Target, a FixH family protein from an Anaerolineales bacterium: MKRIVFILLLLLVVGCRQSQQEETGGTADLTIELLAPLQPTMDGSSEMSVRVTDAAGAPVNDASLSIKGDMTHAGMMPVLADASGGEDGLYTFPFAWTMTGDWIVTVRATLPDDTWAEQQFDLTVK

Starting nanobody (VHH), numbered sequentially along the chain: QVQLVESGGGLVQAGGSLRLSCAASGNDFKNYAVGWYRQTPGSQRELVATIVRFGKNFAGNTNYVDSVKGRFTISGDNAKNTVYLQMSSLKPEDTAVYYCNLQRIFADSFGGDDYWGQGTQVTVSS

All structures and effects on binding described here are computational predictions, not measurements.

## Candidate 1: N31D

This CDR1 swap replaces an asparagine that only grazes target Ser66, Leu80 and Asp82. The predicted effect is positive, and the candidate becomes the current lead. Asp31 lies near the like charge of target Asp82, normally an unfavorable pairing, so the contacts do not explain the gain.

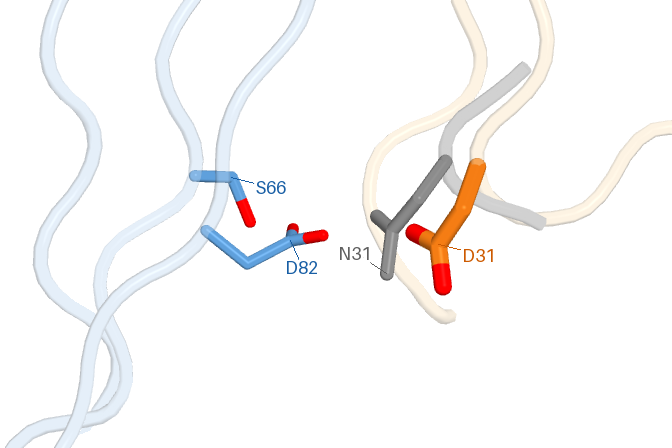
N31D beside target Ser66 and Asp82, with the old side chain in gray, the new one in orange and target residues in blue. Only one of the repeated predictions is pictured each time, with dashes for its possible hydrogen bonds; the text goes by what most predictions agree on, which may be fewer bonds.

## Candidate 2: G35L and A59Q

Gly35 in CDR1 lightly touches target Met77, and Ala59 in CDR2 brushes target Arg108. Swapping both has a strongly negative predicted effect. No reliable binding geometry emerges. Both side chains grow, so crowding is plausible, but neither can be singled out.

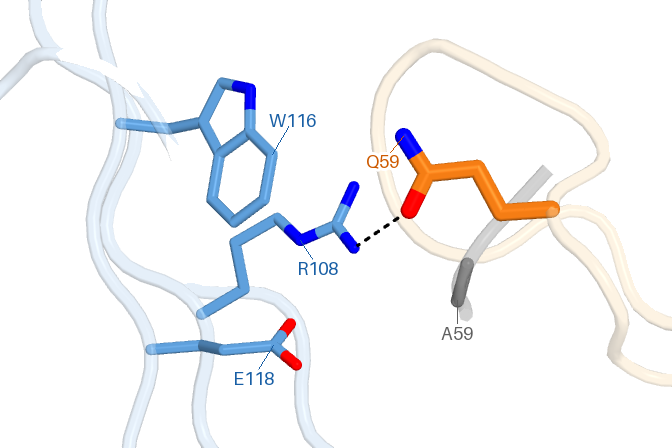
A59Q with target Arg108, Trp116 and Glu118.

## Candidate 3: F54L

Phe54 in CDR2 rests against target Ser66, Ile67, Lys68 and Arg108. With leucine, the predicted effect is negative. Leu54 keeps Ser66 and Arg108, adding a backbone hydrogen bond to the latter, but loses Ile67 and Lys68, while binder Thr50 gains target Met77. A broad, flat ring probably covers these strands better than a smaller, branched side chain.

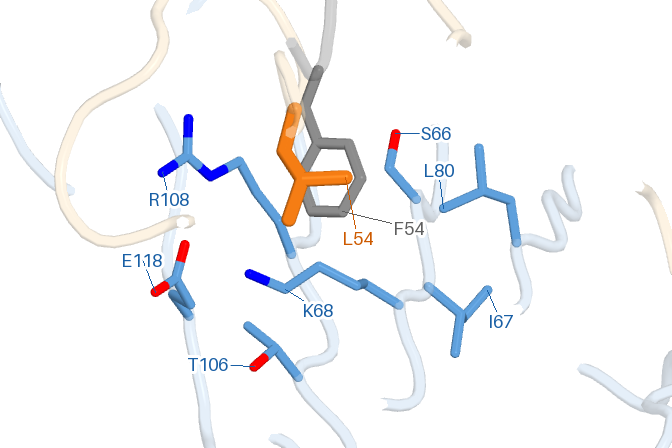
F54L among target Ser66, Ile67, Lys68 and Arg108.

## Candidate 4: A107L

Ala107 in CDR3 sits against target Pro94, Phe95 and Ala96. The swap is predicted to have a negative effect. Leucine touches the same residues, suggesting that its extra bulk must be accommodated without reaching any new partner.

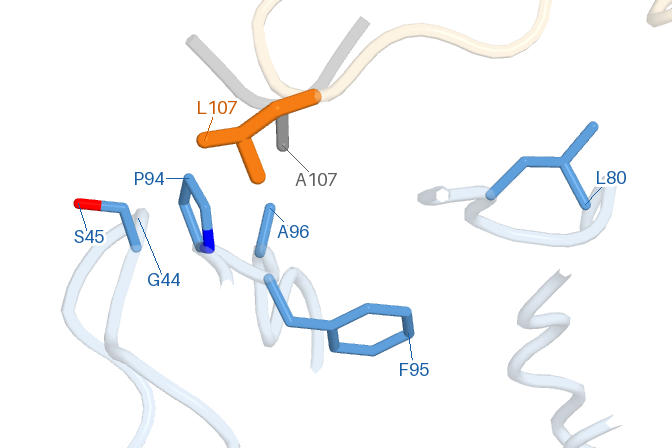
A107L facing target Pro94, Phe95 and Ala96.

## Candidate 5: V34I

Val34 in CDR1 makes only marginal contact with target Met77. Here the predicted effect is negative. Isoleucine's contact is just as marginal; since this position usually faces the nanobody core, the added carbon may disturb internal packing.

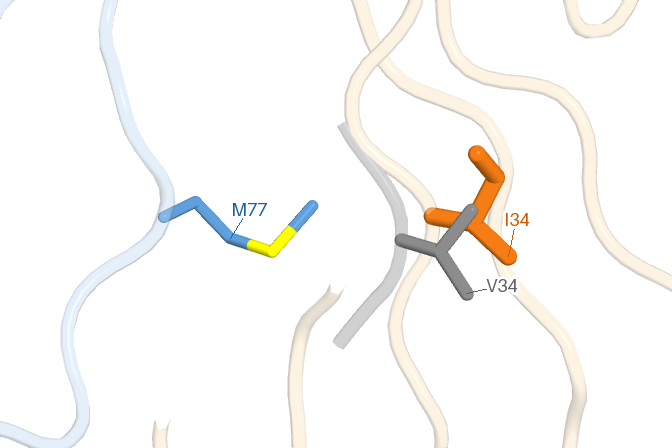
V34I near target Met77.

## Candidate 6: A33E

Ala33 in CDR1 lies against target Pro78. Glutamate has a large negative predicted effect, and the binder can no longer be placed with confidence. A longer, charged side chain probably fits poorly against the nonpolar proline ring, where it would shed water without finding a countercharge.

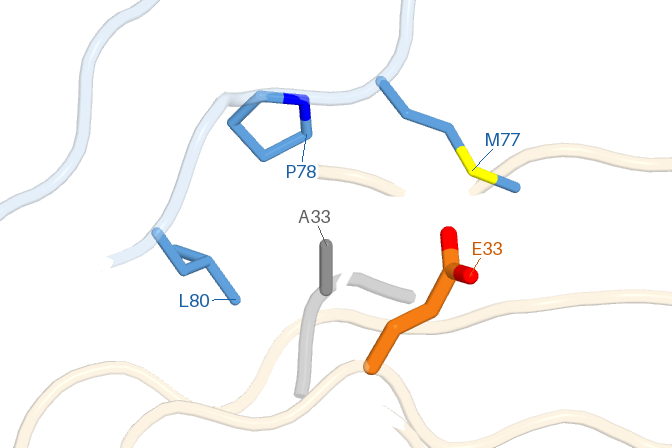
A33E with target Met77, Pro78 and Leu80.

## Candidate 7: D31Y

This swap removes the CDR1 aspartate near target Asp82. The predicted effect is neutral, so Asp31 stays. Tyr31 packs against target Ser66 and Leu80 and hydrogen-bonds to the backbone of Ile67 and Lys68. The binder shifts, with its Thr50, Phe54 and Asn61 adding contacts to target Met77, Thr106 and Lys68, respectively. Why these additions bring no net gain is unclear.

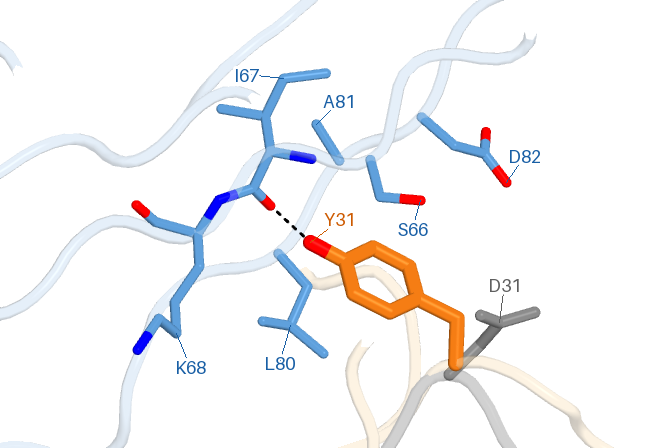
D31Y with target Ser66, Ile67, Lys68, Leu80 and Asp82.

## Candidate 8: V52I

Val52 in CDR2 nestles among target Lys68, Pro78 and Leu80. Although the swap adds just one carbon, its predicted effect is strongly negative. No dependable complex is obtained, which suggests that valine already fills the available space.

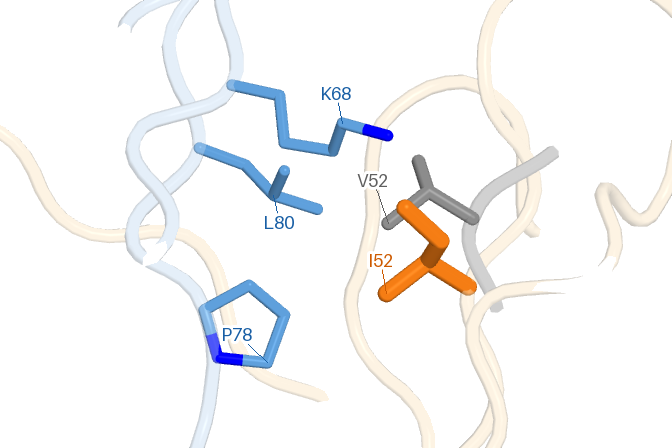
V52I among target Lys68, Pro78 and Leu80.

## Candidate 9: D31I and A107F

Asp31 in CDR1 neighbors target Asp82, while Ala107 in CDR3 contacts target Pro94, Phe95 and Ala96. Together the swaps have a sharply negative predicted effect, leaving the binder's placement uncertain. Crowding by phenylalanine would agree with the leucine result at position 107, but Ile31 may also contribute.

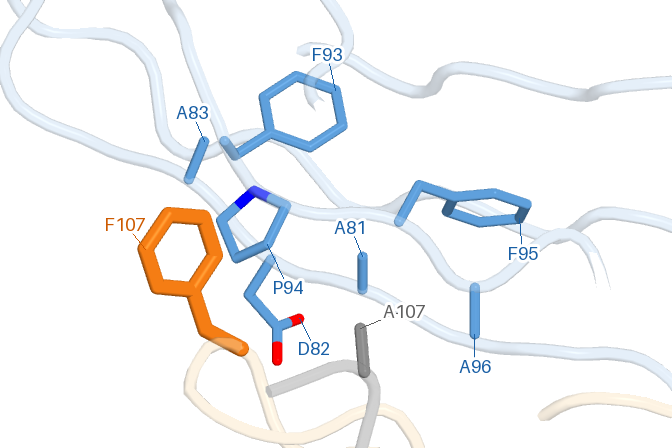
A107F, laid onto the earlier design's pose, beside target Pro94, Phe95 and Ala96.

## Candidate 10: G35K

Gly35 in CDR1, which has no side chain, just reaches target Met77. The predicted effect of lysine is large and negative. As with the pair containing Leu35, no credible arrangement results. There may be little room here, and a charge would suit the methionine poorly.

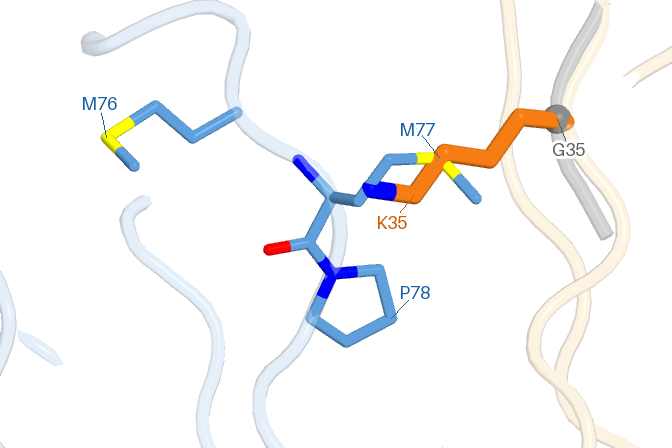
G35K, laid onto the earlier design's pose, with target Met76, Met77 and Pro78.

## Candidate 11: G55A and R104Q

Gly55 in CDR2 has no consistent target contact, and Arg104 in CDR3 forms a salt bridge with target Asp82. The combined predicted effect is positive, making this the current lead.

Ala55 now rests on target Arg108, while Gln104 has no stable partner. As the binder shifts, its Phe54 gains target Thr106 and its Ile105 gains target Leu80 and Ala81. Binder Lys56 loses a salt bridge to target Asp114, Asn63 a hydrogen bond to target Asp70, and Ala107 its contact with target Pro94. The new packing may outweigh these losses, though neither swap can be credited separately.

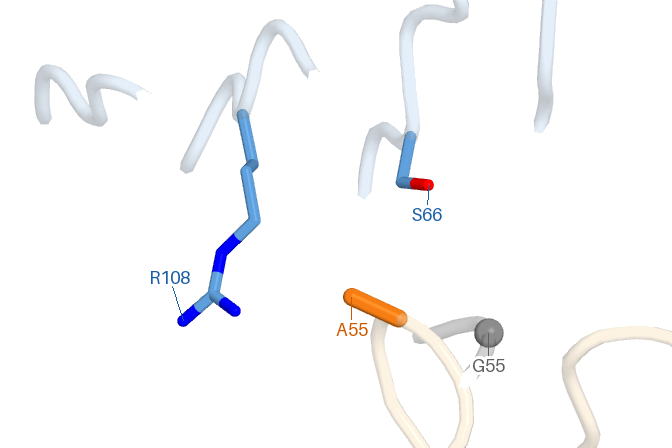
G55A with target Ser66 and Arg108.

## Candidate 12: D31S and Y32F

In CDR1, Asp31 now skims target Ser66 and Leu80, and Tyr32 grazes Leu80. For this pair, the predicted effect is strongly negative. Both new residues remain peripheral, but the binder shifts, and its Tyr37, Thr50 and Ile105 lose target Met77, Pro78 and Leu80, respectively. One or both swaps may alter the loop shape that supports this packing.

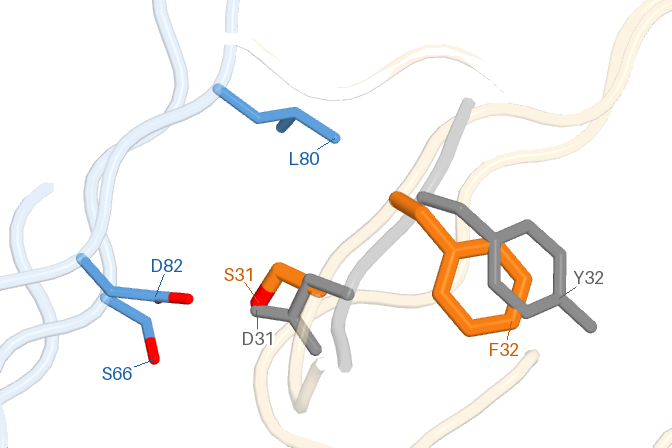
D31S and Y32F near target Ser66, Leu80 and Asp82.

## Candidate 13: Y32W

Tyr32 in CDR1 has only a glancing contact with target Leu80. A negative effect is predicted for tryptophan. The larger ring touches Leu80 no more closely, so the contacts leave the decline unexplained.

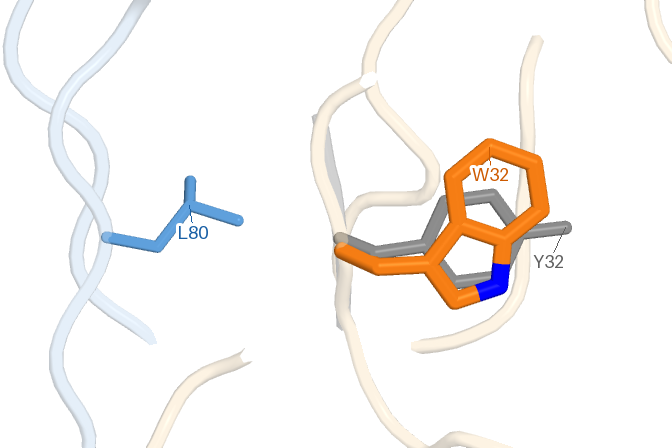
Y32W near target Leu80.

## Candidate 14: Y32V

The same tyrosine at the edge of target Leu80 becomes a small, branched residue. The predicted effect is negative. Val32 still grazes Leu80, but the binder moves. Its Lys30 gains hydrogen bonds to target Ser64 and the Leu65 backbone, and Asp31 approaches target Asp82. Meanwhile, binder Tyr37, Leu47 and Thr50 lose target Met77, Gly75 and Pro78, respectively. With both larger and smaller replacements faring worse, tyrosine may serve to hold CDR1 in shape.

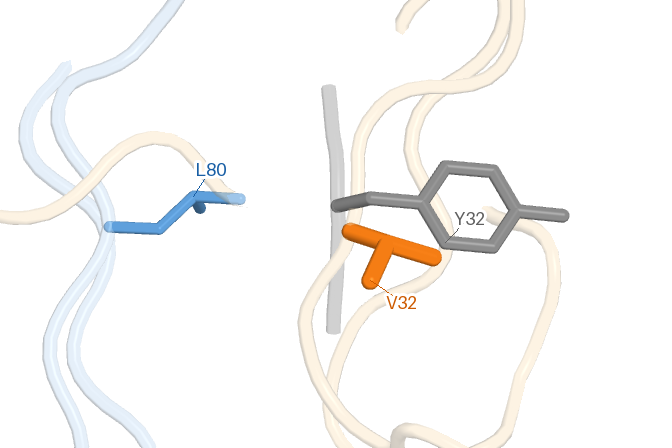
Y32V near target Leu80.

## Candidate 15: I105P

Ile105 in CDR3 lies along target Leu80, Ala81 and Asp82. Proline yields a positive predicted effect and is carried into the current lead. It keeps Leu80 and Ala81, and neighboring Phe106 gains packing against target Val79 and a backbone-to-backbone hydrogen bond with Leu80. Binder Ala33 also reaches Leu80, though Phe110 loses target Phe95 and Ala96. Proline restricts the backbone and may hold CDR3 in a shape that pairs with the target strand.

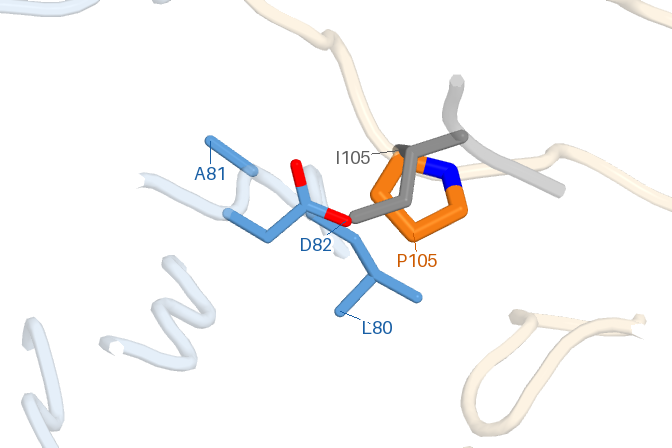
I105P along target Leu80, Ala81 and Asp82.

## Candidate 16: P105R

This swap replaces the CDR3 proline resting on target Leu80 and Ala81. Its predicted effect is negative, so proline stays. Arg105 retains only Leu80 and forms no salt bridge with target Asp82. Binder Phe110 regains target Ala96, but Ala33, Leu47 and Phe106 lose target Leu80, Gly75 and Val79, respectively. This partial reversal supports the idea that proline organizes the loop.

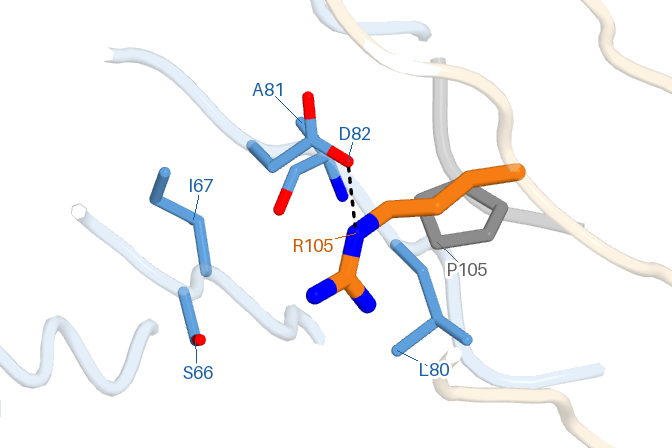
P105R with target Leu80, Ala81 and Asp82.

## Candidate 17: D31A and G35E

In CDR1, Asp31 brushes target Ser66 and Leu80, and Gly35 lightly touches target Met77. The pair has a large negative predicted effect, with no trustworthy placement of the binder. Glu35 is the likelier cause, given the other enlargements at that position, but Ala31 cannot be excluded.

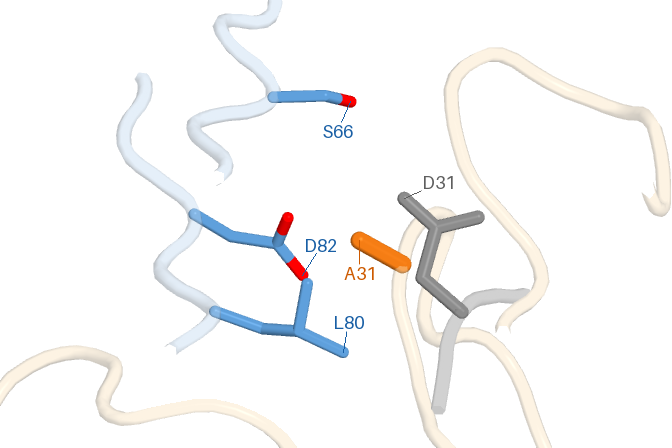
D31A near target Ser66, Leu80 and Asp82.

## Overall design

The best design is candidate 15, carrying N31D, G55A, R104Q and I105P. Its interface is modelled with confidence, and the predicted effect relative to the start is strongly positive.

Sequence: QVQLVESGGGLVQAGGSLRLSCAASGNDFKDYAVGWYRQTPGSQRELVATIVRFAKNFAGNTNYVDSVKGRFTISGDNAKNTVYLQMSSLKPEDTAVYYCNLQQPFADSFGGDDYWGQGTQVTVSS

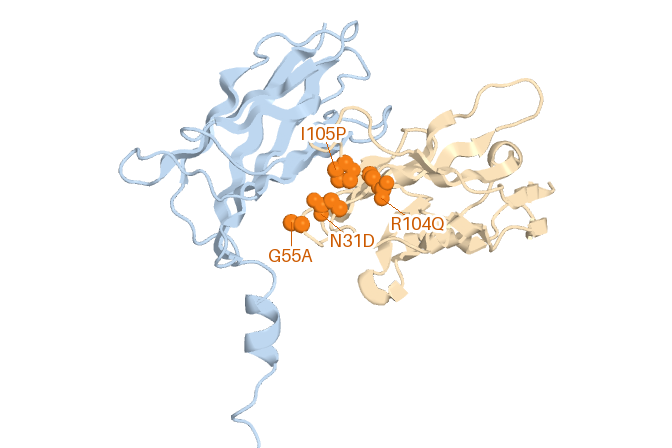
The whole final complex, with the target in pale blue, the binder in pale orange and side chains that differ from the start as orange spheres.

The predictions favor close, largely nonpolar packing along the target from Gly75 to Ala81. Binder Tyr37, Leu47, Thr50 and Gln103 surround target Met77, while a small Ala33 and a snug Val52 meet Pro78 and Leu80. An aromatic ring at binder position 54 covers target Ser66 to Lys68, Thr106 and Arg108, with Ala55 alongside. Binder Asn61 and Asn63 supply hydrogen bonds to target Lys68 and Asp70.

In CDR3, the predictions favor proline at 105. Beside it, Phe106 pairs its backbone with target Leu80 and Asp82 and packs against Val79, Ala81 and Pro94 to Ala96. The salt bridges to target Asp82 and Asp114 appear dispensable, and binder position 31 accepts aspartate or tyrosine about equally.

The predictions argue against enlarging binder positions 34, 35, 52 or 107, placing charged side chains at 33 or 35 near target Met77 and Pro78, and replacing Tyr32.